User: The target is a longin domain-containing protein from Peronosporaceae: MSIFYCVVANSHCPLAEHSNGGDKSMNEFAQKLLKKLNLAEDAVESMDFDGKTYSYRVDNEVAYVCVTNAAFGKSSAALFLKHINQLFDNQFGIRGKATKLKLDMNRDFAPTLKKQMVSLERQ

The starting nanobody is: EVQLVESGGGLVQTGGSLRLSCTASGSPISKYSMGWYRQVPGTQYELVAGIMRRGITLYEDSVKGRFTISRDNAKNTLYLQMNSLKPEDTGMYYCAGTRSVSDADSWGQGTQVTVSS

Co-folded model of the target and the binder:
Amino acid sequence: MSIFYCVVANSHCPLAEHSNGGDKSMNEFAQKLLKKLNLAEDAVESMDFDGKTYSYRVDNEVAYVCVTNAAFGKSSAALFLKHINQLFDNQFGIRGKATKLKLDMNRDFAPTLKKQMVSLERQ
Amino acid sequence: EVQLVESGGGLVQTGGSLRLSCTASGSPISKYSMGWYRQVPGTQYELVAGIMRRGITLYEDSVKGRFTISRDNAKNTLYLQMNSLKPEDTGMYYCAGTRSVSDADSWGQGTQVTVSS
């Protein structure tokens, strides 16, 4: 099972990201999706497409997006994003939705993304 | 639960166009991740075009630039505009949607598309 790409963003910019074998199309998907999301409305959605699952979660004006292997499953991808949301909130609180600095949390949170993505990959 | 009915299939020559419609009842399609699947006899279902609730679209490589998925929330209808049709596009086309990551998809009964050479 593989989690290829994850990005966390607020209404201003991306905040942290990690790629684990992802490609350019996954970043492009995330950029297009983030432009269409209304972060004032909490949401969870996944779509299986061409052997991958494309998923997002919006909670409290922060978006969490991932692209996974389809074998990982929609429910597992949603739980992964919920877990990332909890870790992000615990570490940054309200600062996560307020900052306007692109990749402001990347140094401090990208290692967390990598750890979670790698640990679930071996299941 | 949502009921889906497809229409607009038929016989068309290579290079032609068709517009498939999927009319929903029982629930607003704006609450669903929607897609068009096709089945060529002897193969599994494949999702050729998808549209997420917030409007992001996904296309199979073989249909990119030729097919366009869209929806009209006021008419509760999903569309697939199919241009530059090829014989390999022949198959049964199904509209499908899901509301929740844990729910099974809701499916229509399908509409046949036949592209003659």
């Amino acid at each position: 099972m593989s989690i290829f790409y994850c990005v966390v963003a607020n209404s201003h910019c991306p905040l942290a990201e990690h790629s684990n074998g992802g490609d350019k199309s996954m970043n492009e998907f995330a950029q297009k999706l983030l432009k269409k999301l209304n972060l004032a409305e909490d949401a969870v959605e996944s779509m299986d497409f061409d052997g991958k699952t494309y998923s997002y979660r919006v909670d409290n004006e922060v978006a969490y997006v991932c692209v996974t292997n389809a074998a990982f499953g929609k429910s597992s991808a949603a739980l992964f994003l919920k877990h990332i949301n909890q870790l992000f909130d615990n570490q940054f609180g309200i600062r996560g939705k307020a900052t306007k600095l692109k990749l402001d949390m990347n140094r401090d949170f990208a290692p967390t993304l990598k750890k979670q993505m790698v640990s679930l990959e071996r299941q | 639960e949502v009921q889906l009915v497809e229409s607009g299939g038929g016989l068309v020559q290579t290079g032609g166009s068709l517009r498939l419609s999927c009319t929903a009842s029982g629930s607003p399609i704006s609450k669903y991740s929607m897609g068009w699947y096709r089945q060529v006899p002897g193969t599994q279902y494949e999702l050729v075009a998808g549209i997420m609730r917030r409007g992001i679209t996904l296309y199979e490589d073989s249909v990119k630039g030729r097919f366009t998925i869209s929806r009209d929330n006021a008419k509760n209808t999903l569309y697939l505009q199919m241009n530059s049709l090829k014989p390999e596009d022949t198959g049964m086309y199904y509209c499908a949607g899901t509301r929740s990551v844990s729910d099974a998809d809701s499916w229509g009964q399908g509409t046949q598309v036949t592209v003659s050479s």

Where do they meet?

Model: The target site combines helical residues, including Phe29, Lys32, Leu33, Lys36 and Lys74, with strand residues Ala43 to Phe49, Tyr54 and Tyr56, and loop residues Leu37 and Glu41. Numbering is sequential along each chain, with no antibody scheme, and all mutations are in the nanobody. Every structure and binding outcome here is a computer prediction, not a measurement.

User: Ser33 in CDR1 hydrogen-bonds to target Glu45, and Gly55 in CDR2 grazes target Lys36. Evaluate p.Ser33Arg with p.Gly55Arg: better binder, worse or equivalent?

Model: Much worse, by prediction. No reliable pose emerges, but two long arginines may crowd places that suit small residues.

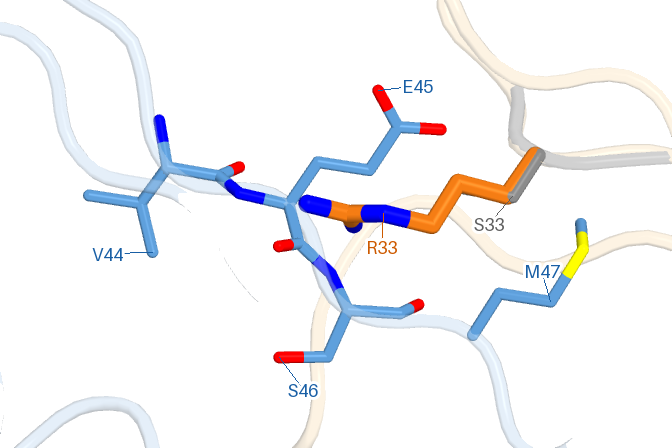
The p.Ser33Arg mutant laid onto the parent's pose near target Glu45 and Met47, with the old side chain gray, the new one orange and target residues blue. Each close-up shows one of several predicted models, with close polar atoms joined by dashes; the description keeps to bonds found in a majority of the models.

User: What would you expect from p.Ile51Val with p.Gly55His? These CDR2 residues only brush target Met47 and Lys36, respectively.

Model: Expect far weaker binding. The pose is uncertain, so contacts offer no explanation, though the loop may depend on glycine's flexibility.

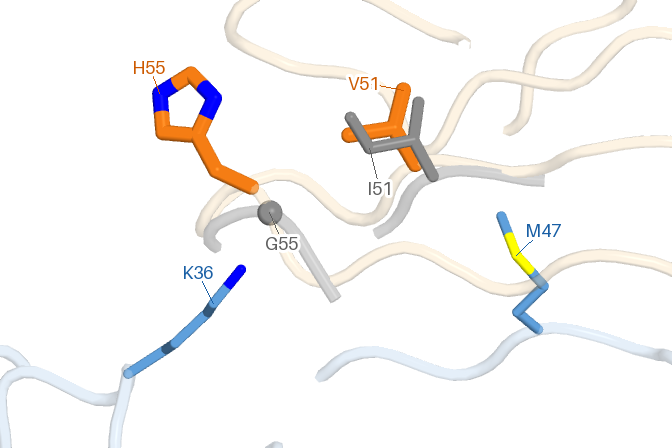
The p.Ile51Val and p.Gly55His mutations with target Lys36 and Met47.

User: In CDR2, Arg54 lies against target Leu37 and salt-bridges Glu41, while Leu58 contacts target Phe29, Met47, Phe49 and Tyr54. Does p.Arg54Glu with p.Leu58Ser reduce the predicted hold?

Model: Yes, the predicted hold falls sharply, with no dependable pose. Glutamate could repel target Glu41, and serine probably leaves the hydrophobic patch uncovered.

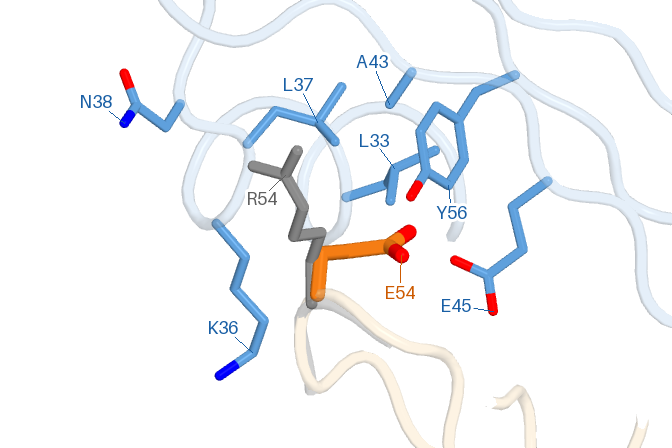
The p.Arg54Glu mutation, overlaid on the parent's pose, near target Leu37 and Glu45.

User: Is the p.Ser33Lys, p.Asp105His mutant expected to be stronger than the parent sequence? Ser33 bonds to target Glu45, and Asp105 in CDR3 skims target Lys74.

Model: No, it is predicted to be far weaker, and cannot be placed reliably. Lysine may be too long here, despite complementing the charge of target Glu45.

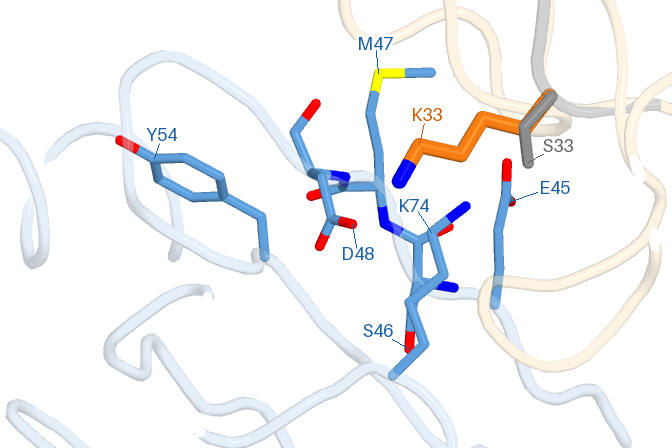
The p.Ser33Lys mutation, overlaid on the parent's pose, near target Glu45 and Met47.

User: Arg53 in CDR2 salt-bridges target Glu45 and hydrogen-bonds to it and to the Val44 backbone. Val101 in CDR3 rests on target Ser46 and Lys74. Would p.Arg53Tyr with p.Val101Pro be expected to raise or lower binding?

Model: Lower it greatly, the prediction says. No pose is trustworthy, but tyrosine cannot form that salt bridge, and proline may distort CDR3.

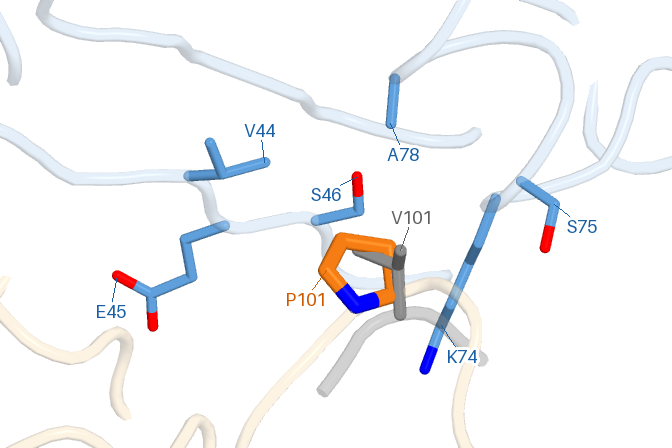
The p.Val101Pro mutation with target Ser46 and Lys74.

User: Does p.Arg54Gly with p.Val101Phe make a better predicted binder? Arg54 meets target Leu37 and Glu41, and Val101 meets target Ser46 and Lys74.

Model: No, a worse one in the model, again without a settled pose. Glycine offers no side chain for packing, and phenylalanine may be too bulky.

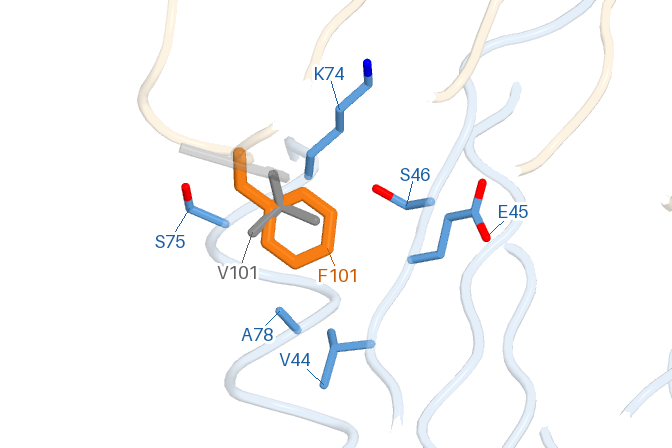
The p.Val101Phe mutation with target Ser46 and Lys74.

User: Evaluate p.Ser33Lys with p.Gly50Asp. Ser33 bonds to target Glu45, and Gly50 in CDR2 lightly touches target Met47 and Phe49.

Model: It is predicted to be a much worse binder. The pose is unresolved, but lysine may crowd the strand, and aspartate would bring charge toward hydrophobic residues.

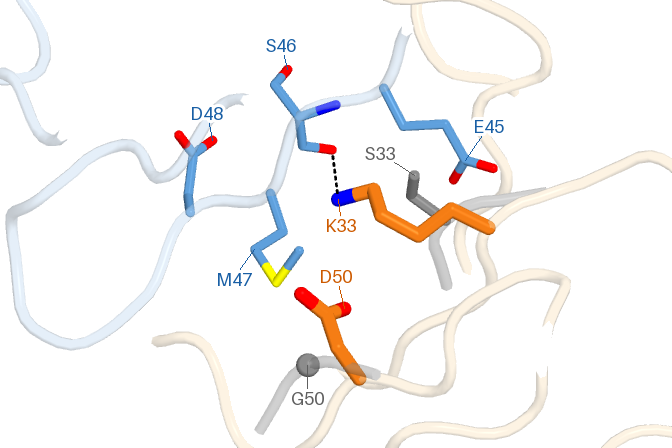
The p.Ser33Lys and p.Gly50Asp mutations with target Glu45 and Met47.

User: What would you expect from p.Arg53Phe with p.Arg54Pro? These arginines salt-bridge target Glu45 and Glu41, respectively.

Model: Expect far weaker binding. No convincing pose appears. Removing both positive charges beside the two glutamates may be too costly.

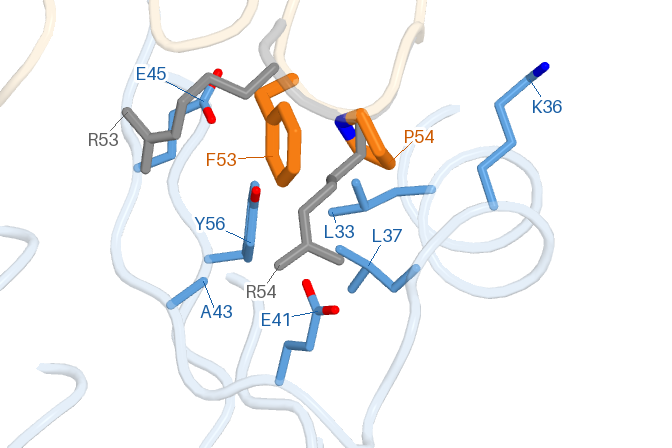
The p.Arg53Phe and p.Arg54Pro mutations with target Glu41 and Glu45.

User: Ile56 in CDR2 sits against target Phe29, Lys32 and Leu33, and Thr98 in CDR3 just reaches target Lys74. Does p.Ile56Val with p.Thr98Gln loosen the modelled hold?

Model: No, the predicted hold becomes firmer, and this mutant becomes the parent sequence. Val56 keeps target Phe29 and Leu33 and trades Lys32 for Lys36. Gln98 hydrogen-bonds to target Lys74, plausibly thanks to its longer reach. Either mutation could be responsible.

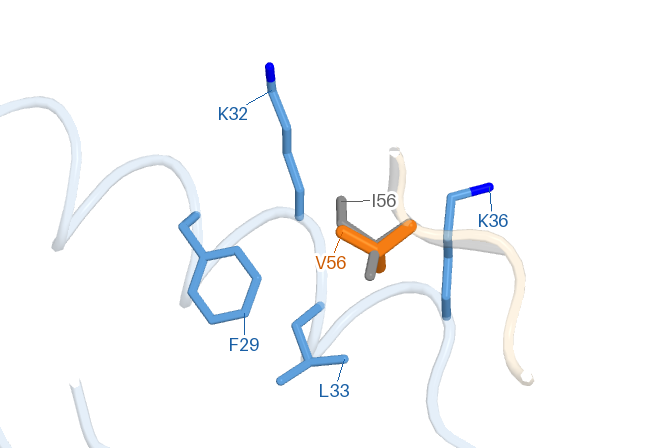
The p.Ile56Val mutation with target Phe29, Lys32, Leu33 and Lys36.

User: Is the p.Arg54Pro, p.Ala104Pro mutant predicted to be stronger than this parent sequence? Arg54 engages target Leu37 and Glu41, while Ala104 in CDR3 has no steady contact.

Model: Yes, far stronger by prediction, and both mutations carry forward. Pro54 nestles against target Leu33, Lys36, Leu37 and Tyr56, perhaps outweighing the lost salt bridge. Pro104 still has no steady contact but may stiffen CDR3, where Gln98 and Ser100 gain hydrogen bonds to the target backbone at Ser46 and Val44. In hindsight, the earlier p.Arg54Pro mutant probably suffered from losing Arg53.

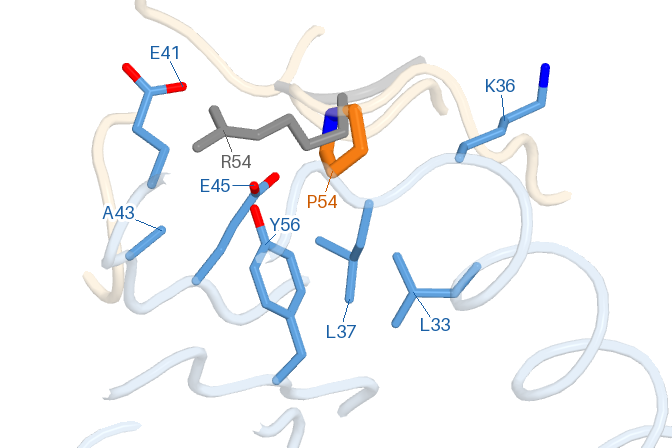
The p.Arg54Pro mutation with target Leu33, Lys36, Leu37 and Tyr56.

User: Would p.Ile51Leu with p.Met52Phe be predicted to raise or lower binding? Ile51 grazes target Met47, and Met52 in CDR2 contacts target Phe29, Glu45, Met47 and Tyr56.

Model: It is predicted to lower it. Leu51 remains peripheral. Phe52 adds target Ser46 and Tyr54, but the nanobody's Pro54 loses target Leu33, so the rigid ring may displace the loop.

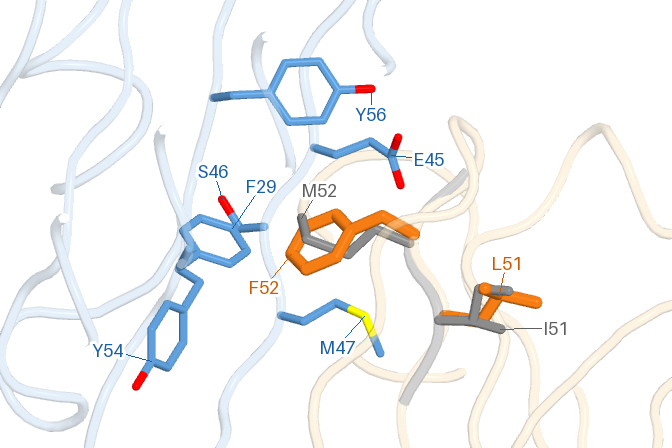
The p.Ile51Leu and p.Met52Phe mutations with target Phe29, Met47 and Tyr54.

User: Tyr59 in CDR2 brushes target Phe49, and Val101 now rests on target Glu45 and Ser46. Does p.Tyr59Val with p.Val101Thr make a better binder in the model?

Model: Yes, the model favors it, making it the parent sequence. Both positions keep their contacts, and framework Glu60 settles against target Phe49. The contacts explain little, though threonine may suit its polar neighbors better.

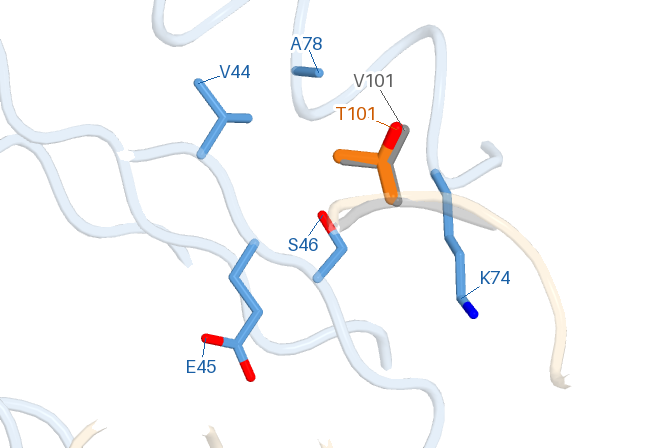
The p.Val101Thr mutation with target Glu45 and Ser46.

User: Evaluate p.Ser33Arg with p.Gly55Glu. Ser33 bonds to target Glu45 and now also touches Met47, while Gly55 skims target Lys36.

Model: Predicted binding is much worse. Arg33 salt-bridges target Glu45 and bonds to the Ser46 backbone, and the Glu55 backbone bonds to target Lys36. However, the nanobody's Ser100 loses its bonds to target Val44 and Ser46, suggesting that arginine pushes CDR3 off the strand.

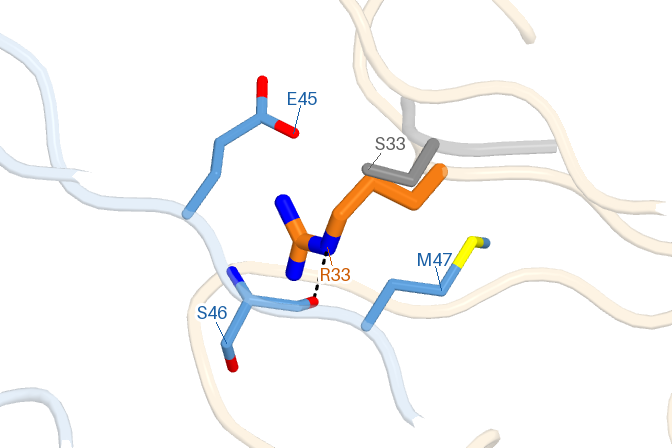
The p.Ser33Arg mutation with target Glu45, Ser46 and Met47.

User: What would you expect from p.Met52Phe with p.Pro54Leu? Met52 spans target Phe29, Glu45 to Met47, and Tyr56. Pro54 contacts target Leu33, Lys36, Leu37 and Tyr56.

Model: Expect weaker binding. Phe52 adds target Tyr54, but Leu54 keeps only target Leu37, and the Arg53 backbone loses its bond to target Glu45. The larger side chains may unseat CDR2.

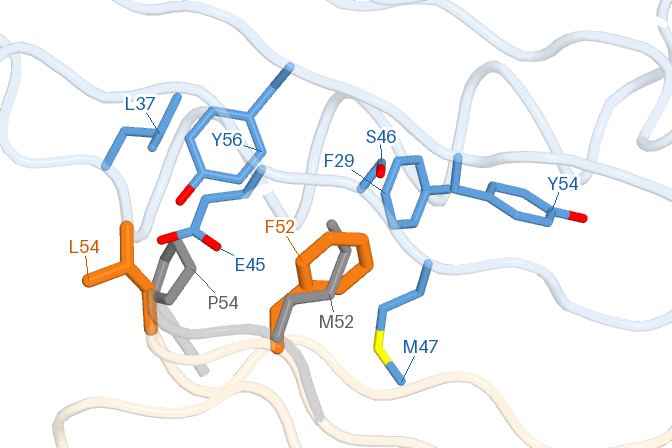
The p.Met52Phe and p.Pro54Leu mutations with target Phe29, Leu37 and Tyr54.

User: Is p.Val56Thr with p.Leu58Met expected to reduce the hold? Val56 now covers target Phe29, Lys32 and Leu33, and Leu58 covers target Phe29, Met47, Phe49 and Tyr54.

Model: Yes, the modelled hold is reduced. Thr56 keeps the same neighbors but brings a hydroxyl to a largely hydrophobic surface, while Met58 loses target Tyr54. Either could weaken the packing.

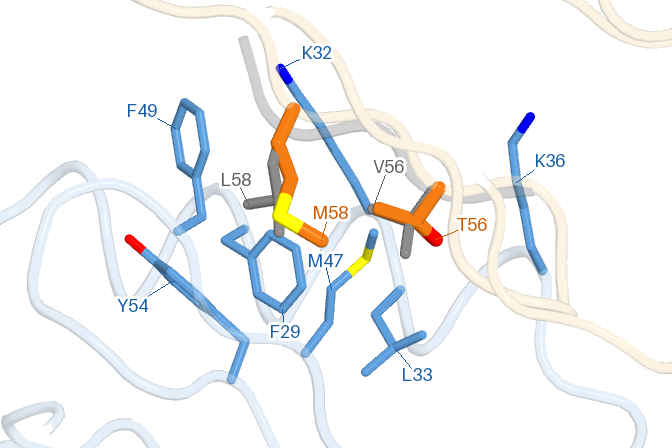
The p.Val56Thr and p.Leu58Met mutations with target Phe29, Leu33 and Tyr54.

User: Is the p.Ile51Met, p.Pro54Leu mutant computed to be stronger than the parent sequence? Ile51 brushes target Met47, and Pro54 sits among target Leu33, Lys36, Leu37 and Tyr56.

Model: No, weaker by prediction. Met51 still hardly reaches the target, and Leu54 loses target Leu33 and Tyr56. Both Leu54 mutants lose those contacts, suggesting that the compact proline fits better.

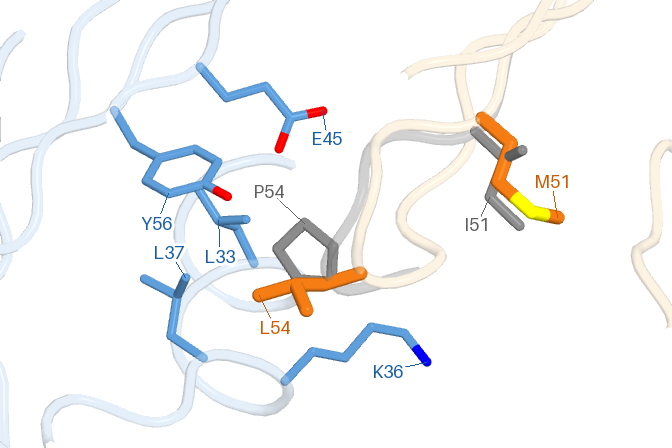
The p.Ile51Met and p.Pro54Leu mutations with target Leu33, Leu37 and Tyr56.

User: Would p.Val59Tyr with p.Thr101Gly be expected to raise or lower binding? Val59 grazes target Phe49, and Thr101 lies on target Glu45 and Ser46.

Model: Lower it sharply, in the model. Tyr59 stays marginal. Gly101 gains a backbone bond to target Lys74 but gives up the packing, and Ser100 loses its bonds to the target strand. Since earlier parent sequences carry Tyr59, a loosened CDR3 seems the likelier cause.

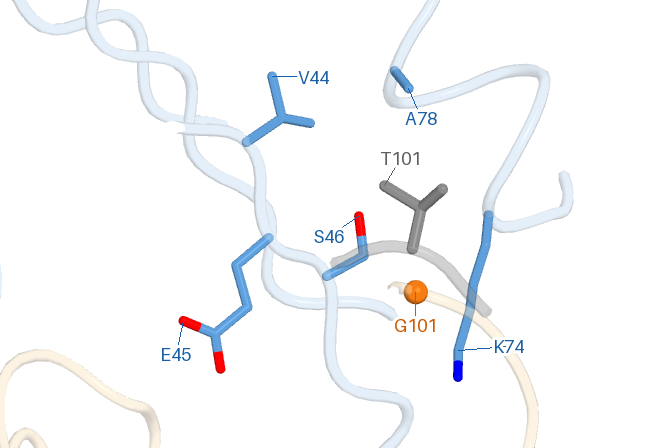
The p.Thr101Gly mutation with target Glu45, Ser46 and Lys74.

User: Does p.Ser33Arg with p.Val56Ala make a better predicted binder? Ser33 meets target Glu45 and Met47, and Val56 meets target Phe29, Lys32 and Leu33.

Model: No, the predicted binder is far worse. Arg33 keeps target Met47 but loses Glu45 and approaches the like-charged Lys74. Ala56 loses target Lys32, and Gln98 its bond to target Ser46. Repulsion and thinner packing may both contribute.

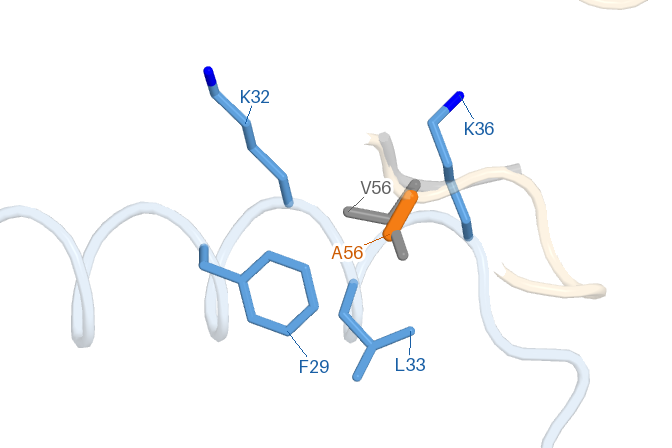
The p.Val56Ala mutation with target Phe29, Lys32 and Leu33.

User: Which design is best overall?

Model: The one carrying p.Arg54Pro, p.Ile56Val, p.Tyr59Val, p.Thr98Gln, p.Val101Thr and p.Ala104Pro. It is predicted to bind far better than the start, with a confidently modelled interface.

Its sequence is: EVQLVESGGGLVQTGGSLRLSCTASGSPISKYSMGWYRQVPGTQYELVAGIMRPGVTLVEDSVKGRFTISRDNAKNTLYLQMNSLKPEDTGMYYCAGQRSTSDPDSWGQGTQVTVSS

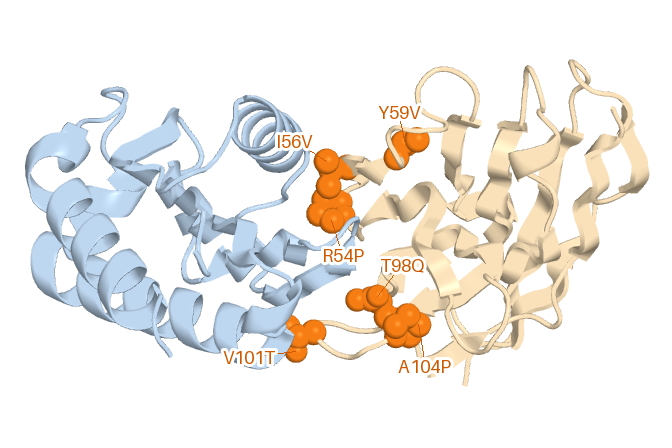
The final complex, with the target pale blue, the nanobody pale orange and side chains that differ from the start as orange spheres.

User: What does this target want from a binder?

Model: The predictions favor closely fitting hydrophobic side chains in CDR2: flexible Met52, compact Pro54, Val56 and Leu58. Together they cover target Phe29, Leu33, Leu37, Met47, Phe49, Tyr54 and Tyr56.

Along the target strand, they favor polar partners. Small Ser33 bonds to target Glu45, as does the backbone of Arg53, whose positive side chain now pairs with target Glu41. In CDR3, Gln98 and Ser100 bond to the target backbone, Thr101 packs alongside, and Asp103 salt-bridges target Lys74, despite lying near the like-charged Asp48.

Because the mutations come in pairs, individual effects remain inferences. Still, the predictions discourage long basic residues at nanobody position 33, aromatics at 52 or 53, replacing Gly55, polar or undersized residues at 56 or 58, and glycine, proline or a bulky ring at 101. Above all, they disfavor new contacts that come at the expense of Pro54's packing or CDR3's bonds to the strand.